Antibody replacements against ribosomal protein eL30

The antibody Fv in these trials covers a patch of helices and adjoining loops on large ribosomal subunit protein eL30 from Methanosphaera stadtmanae. Charged side chains lie there beside small nonpolar surfaces and exposed backbone. All structures and outcomes here are computed predictions, untested by experiment.

Target sequence: MDIERGIRVAVDTGKVILGSNKAIQAIKLGNGELAIMAENTPKNVKADIEAYSKLSEMPVYTFEGSSVELGSICGKPFTVSVLIIQEPGDSNILEIKE

Starting design: VH: QVQLQESGPGLVKPSETLSLTCTVSGFSISNSRLHWVRQAPGKGLEWLGVIWVGEGTNYNTPFTSRLTISVDTSKNQFSLKLSSVTAADTAVYYCARLEPAYFDHWGQGTLVTVSS VL: EIVLTQSPDFQSVTPKEKVTITCRASQSVYSFLHWYQQKPDQSPKLLIKHADELASGIPSRFSGSGSGTDFTLTINSLEAEDAATYYCQQDLNGTVTFGQGTKLEIK

Folding the sequences together gives this model.
């Protein structure tokens, strides 16, 4: 699977939350199918994501790249540390959670 | 069906502001990503900028001081203003949806000539 | 800024031949490279999206390949109506750049 393309197509055709604050809230409420976070996500944010995702049973995938790279593949001029796939749209991105 | 149509004056005097409007139909402009692209006669395509409706704008670096892209969601329109124009700004101007996942659509283009 | 360099700038070709056009990016754009066809006095038309996906309604003689920095558009058995200018385009990081264009003419 081309992970970068999968993420972009989900952003372009699906429903995706970008940003760690909004992502944490979505995980707490179980509002989404998959969390994706950058390798360089701050440790406090990563800990919150992991704790809340275990409680809500939302899968978490660590993108092999920085928040700059993750923001770029989302087609954004800003960095993205965490995103939530709510609806995959035309992408096959949810296949990474098996 | 999705349609984009550029409108505005075809002739603009040097030093004045070029102003164009793109009318969109077939989709709501809300939450859309809409672009302006131009093409000088006999030349290649040049991206001017994008507006993410509801989020913000991003402009090509040479144009950041002269370019404004704005939207009027009630009219399903978005607009281009390019200030302090010269003959080098003579081009066909296109509005477009360039997002491949959204069925790439371009307007027909409108020629704007900058001349005294 | 991401610069896209196409090769060749111009090519005169015979119908039914295979044509290859290349696009090189100054840095990796992953698979976020797209190809357009533009005929005289017309708007550009999307041919290939995400490096290798044929756009809706485009004949199967067109194909794309590549990732990262090196990309290729191929026309397998050129038709007369394929005389046009071809552009590659990237949309990584919320910015857009186009290649300089490749003009194909039919002999």

Binder residues are marked HC (heavy chain) or LC (light chain), and unmarked residues belong to the target. Numbering is sequential along each chain. Each trial modifies the parent, the best design so far.

1. HC R33 in CDR-H1 forms a salt bridge with D12 but lies near the positive K76, while HC E99 in CDR-H3 has no stable contact. What do HC R33Q and HC E99R do?

Result: The design scores slightly above the start and becomes the parent. HC Q33 only grazes R8 and D12, HC R99 rests against T13, and HC A101 gains packing with R8 and a backbone hydrogen bond to D12. Less repulsion and a closer CDR-H3 may outweigh the lost salt bridge.

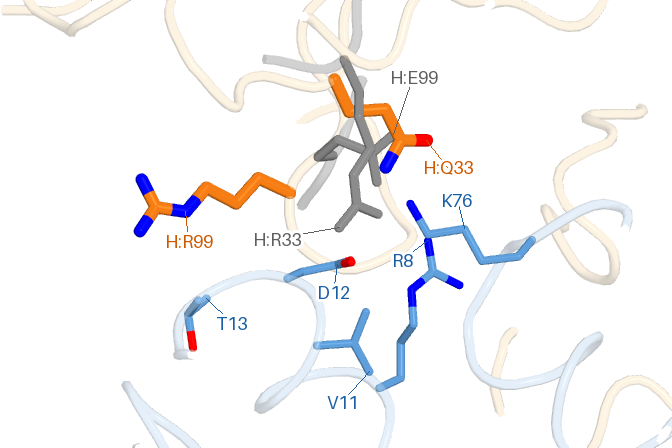
HC R33Q and HC E99R near R8, D12, T13 and K76, with old side chains gray, new ones orange and target residues blue. In every panel, a dashed line is a polar contact in that particular model; the text counts only contacts that most of the models share.

2. HC P100 in CDR-H3 lies against V9 and D12. LC N93 in CDR-L3 touches S72 and hydrogen-bonds to it through the backbone. How do HC P100G and LC N93G fare?

Result: They score above the parent, and both are kept. The HC G100 backbone bonds to D12, and LC G93 retains the backbone bonds to S72. Glycine probably lets one or both loops settle closer.

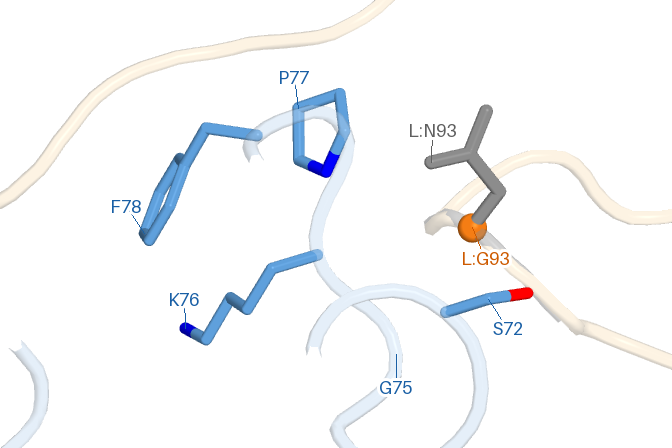
LC N93G beside S72, G75, K76 and P77.

3. LC Y30 in CDR-L1 contacts E4 and I73, and LC G93 bonds to S72. What follows from LC Y30F with LC G93N?

Result: This pair scores below the parent, which stays. LC F30 keeps the ring contacts and LC N93 adds a side-chain bond to S72, but LC L92 leaves I73 and LC G94 loses its backbone bond to G75. The asparagine may displace its neighbours, though its effect is not isolated.

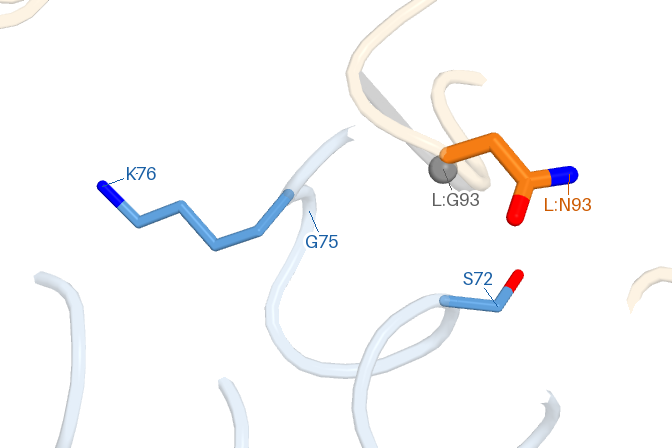
LC G93N with S72, G75 and K76.

4. HC Q33 skims R8 and D12, while HC A101 in CDR-H3 packs against R8 and bonds to D12. What happens with HC Q33R and HC A101I?

Result: The variant scores far below the parent and is dropped. HC R33 regains its salt bridge and HC I101 still meets R8, but the CDR-H3 backbone bonds to D12 vanish. Arginine may compete for D12, or branched isoleucine may push the loop away.

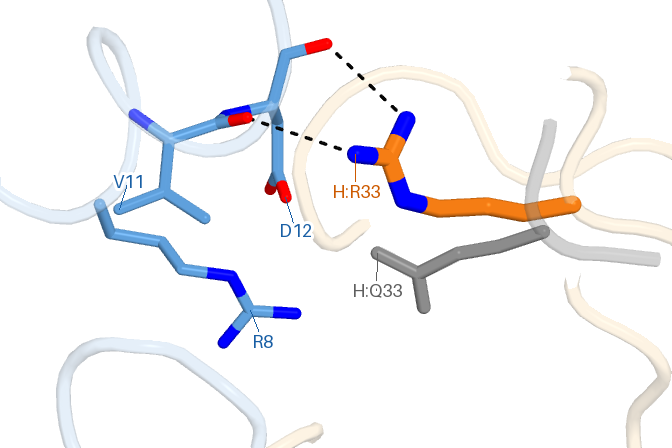
HC Q33R near R8, V11 and D12.

5. HC R99 leans on T13, and LC G93 holds S72 by its backbone. How does HC R99G combine with LC G93N?

Result: Scoring far below the parent, the pair is discarded. HC G99 gives up T13 and scarcely reaches D12, while LC N93 again adds a bond to S72. Lost support for CDR-H3 is a plausible cost.

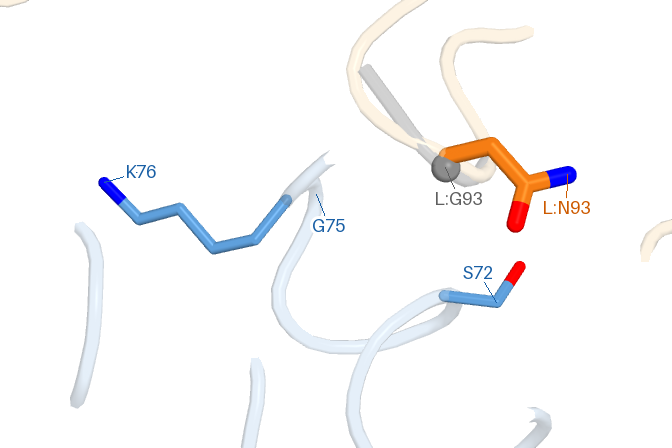
LC G93N alongside S72, G75 and K76.

6. In CDR-L3, LC D91 forms a salt bridge with R8, and LC G93 bonds to S72. What comes of LC D91E and LC G93Y?

Result: The design scores far below the parent and is set aside. LC E91 keeps the bridge. LC Y93 reaches V68, but the loop's backbone bonds to S72 and G75 disappear, suggesting that the added bulk unseats it.

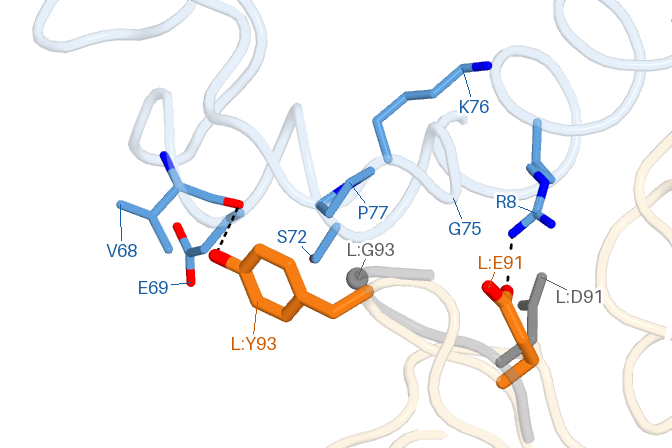
LC D91E and LC G93Y among R8, V68, S72 and G75.

7. HC G100 and LC G94 make backbone bonds to D12 and G75, respectively. What is the effect of HC G100F with LC G94W?

Result: Together they score far below the parent, and neither is kept. Those bonds survive, with HC F100 covering V9 and T13 and LC W94 covering G75 and P77. However, HC R99 loses T13, HC W52 loses P77 and HC A101 loses its bond to D12. The rings appear to displace existing partners.

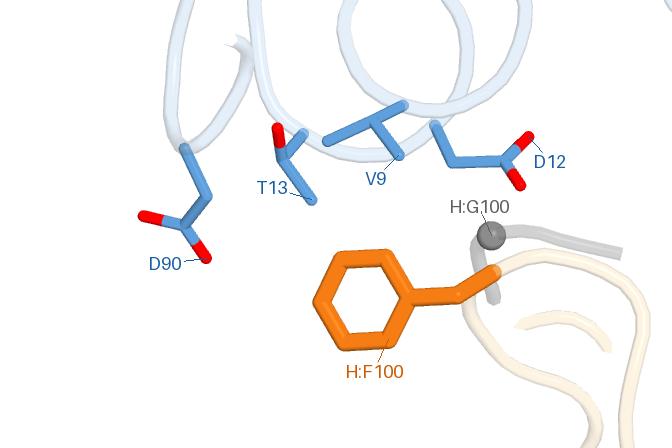
HC G100F near V9, D12 and T13.

8. HC R99 packs against T13. What does HC R99G do alone?

Result: It scores below the parent, so arginine stays. HC G99 only brushes D12, and the missing T13 contact or a looser loop may be responsible. The larger drop in trial 5 suggests that LC G93N carries its own cost.

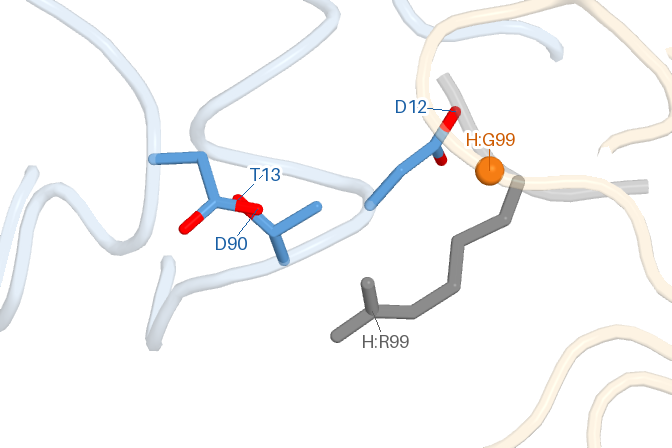
HC R99G with D12, T13 and D90.

9. HC A101 contacts R8 and D12, and LC G93 bonds to S72. Where do HC A101M and LC G93L leave the design?

Result: It scores far below the parent and is abandoned. HC M101 preserves alanine's contacts, but LC L93 loses the bond to the S72 backbone, and CDR-L1 loses contacts with D2, E4 and R8. The larger side chains may shift the light chain.

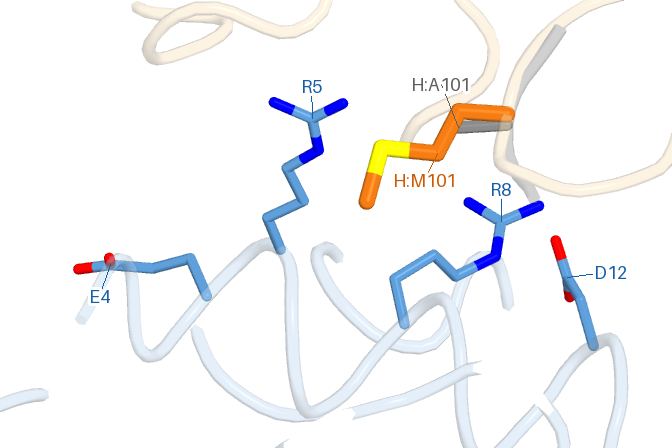
HC A101M amid E4, R5, R8 and D12.

10. LC D52 in CDR-L2 forms a salt bridge with R5, while LC G93 bonds to S72. What about LC D52Q with LC G93L?

Result: The parent stays, as this pair scores below it. Neutral LC Q52 releases R5. LC L93 presses on S72, but the loop's bonds to the backbones of S72 and G75 are lost. Either replacement could be responsible.

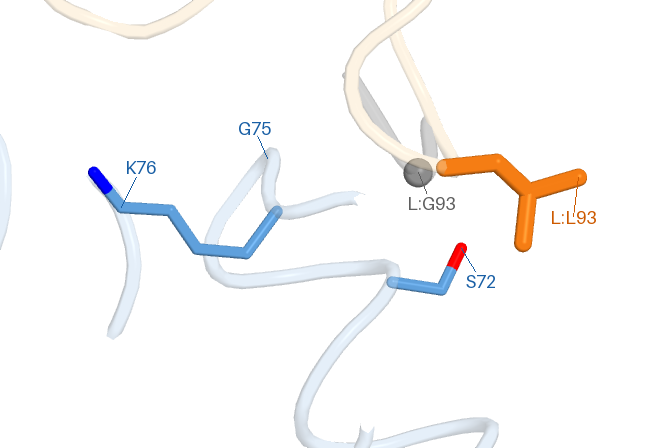
LC G93L beside S72, G75 and K76.

11. LC L92 in CDR-L3 sits against I73, next to LC G93 at S72. How do LC L92I and LC G93I compare with the parent?

Result: They score below it and are not retained. LC I92 moves to S72, LC I93 loses glycine's backbone bonds, and LC D52 parts from R5. Adjacent beta-branched residues may restrict the loop's shape.

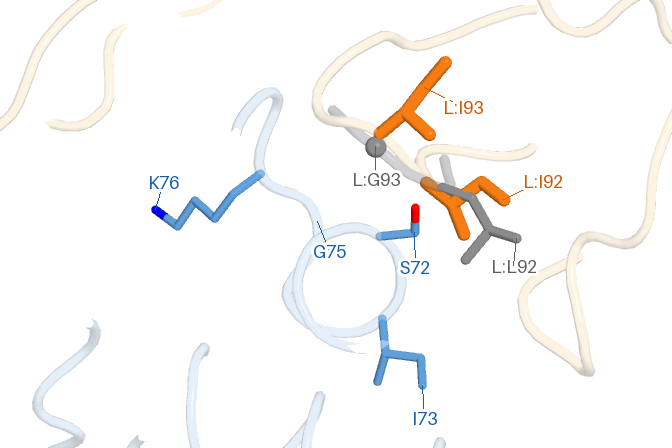
LC L92I and LC G93I near S72, I73 and G75.

12. LC L92 gives I73 a nonpolar partner. What does LC L92S change?

Result: Serine scores below the parent, so leucine remains. LC S92 makes only glancing contact with S72, and LC G93 loses some of its bonding there. Leucine's bulk probably helps position the loop.

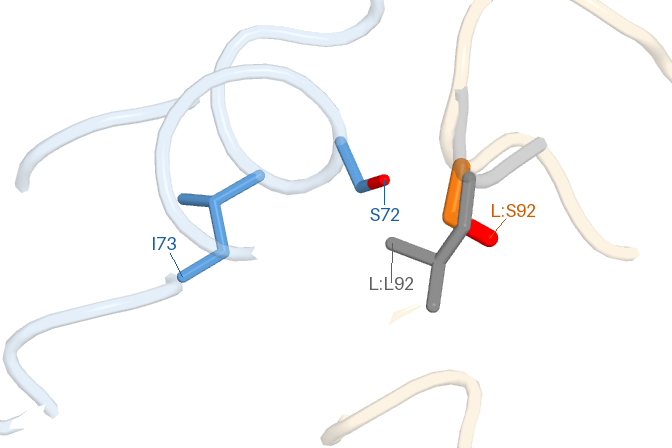
LC L92S with S72 and I73.

13. LC F32 in CDR-L1 nestles among E4, R5, R8 and I73. How does LC F32L fare?

Result: It scores slightly above the parent and is carried forward. LC L32 packs only against R8, and LC L92 loses I73. These contacts do not explain the gain.

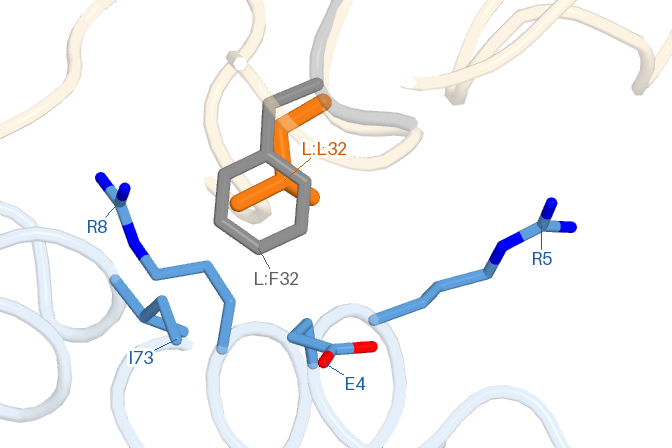
LC F32L among E4, R5, R8 and I73.

14. LC L32 now rests on R8. What follows from LC L32W?

Result: Tryptophan scores far below the parent and is rejected. LC W32 touches E4, R8 and I73, but HC A101 loses R8 and D12, and LC K49 approaches the likewise positive R5. The order of leucine, phenylalanine and tryptophan suggests limited room here.

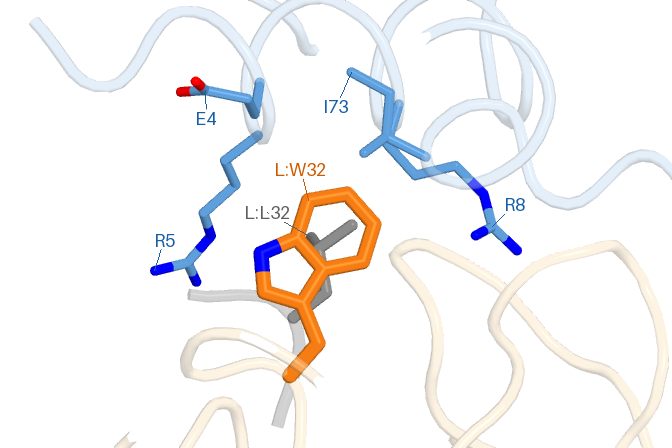
LC L32W among E4, R5, R8 and I73.

The best design comes from trial 13 and scores far above the start. It carries HC R33Q, HC E99R, HC P100G, LC F32L and LC N93G.

Final design: VH: QVQLQESGPGLVKPSETLSLTCTVSGFSISNSQLHWVRQAPGKGLEWLGVIWVGEGTNYNTPFTSRLTISVDTSKNQFSLKLSSVTAADTAVYYCARLRGAYFDHWGQGTLVTVSS VL: EIVLTQSPDFQSVTPKEKVTITCRASQSVYSLLHWYQQKPDQSPKLLIKHADELASGIPSRFSGSGSGTDFTLTINSLEAEDAATYYCQQDLGGTVTFGQGTKLEIK

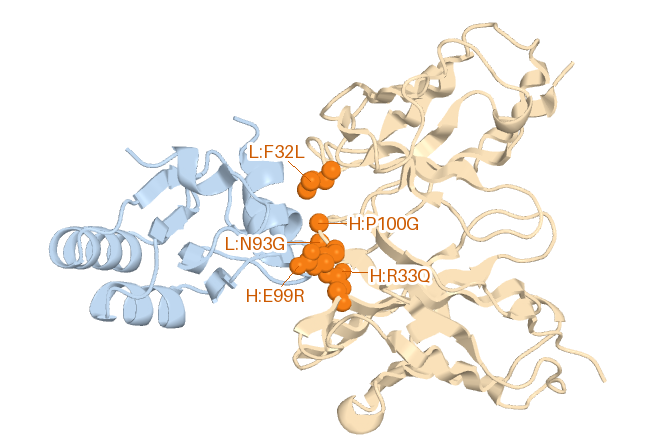
The final complex, with the target pale blue, the binder pale orange and side chains that differ from the start as orange spheres.

The predictions favor a binder whose loop backbones lie close to this target. Small residues at HC G100 and HC A101 bond to D12, while LC G93 and LC G94 pair with S72 and G75, although these positions change only in paired replacements. Single replacements support arginine over glycine at HC 99, against T13, leucine over serine at LC 92, and leucine over aromatics at LC 32, narrowly so for phenylalanine.

Around this core, the modelled interface meets positive charges with acids: LC D52 and LC E53 at R5, LC D91 at R8 and HC E55 at K76. Aromatic HC W52 covers P77, and LC Y30 covers E4 and I73. The predictions disfavor bulky additions at the small CDR-H3 and CDR-L3 positions and tryptophan at LC 32, where new contacts tend to come at the expense of existing ones.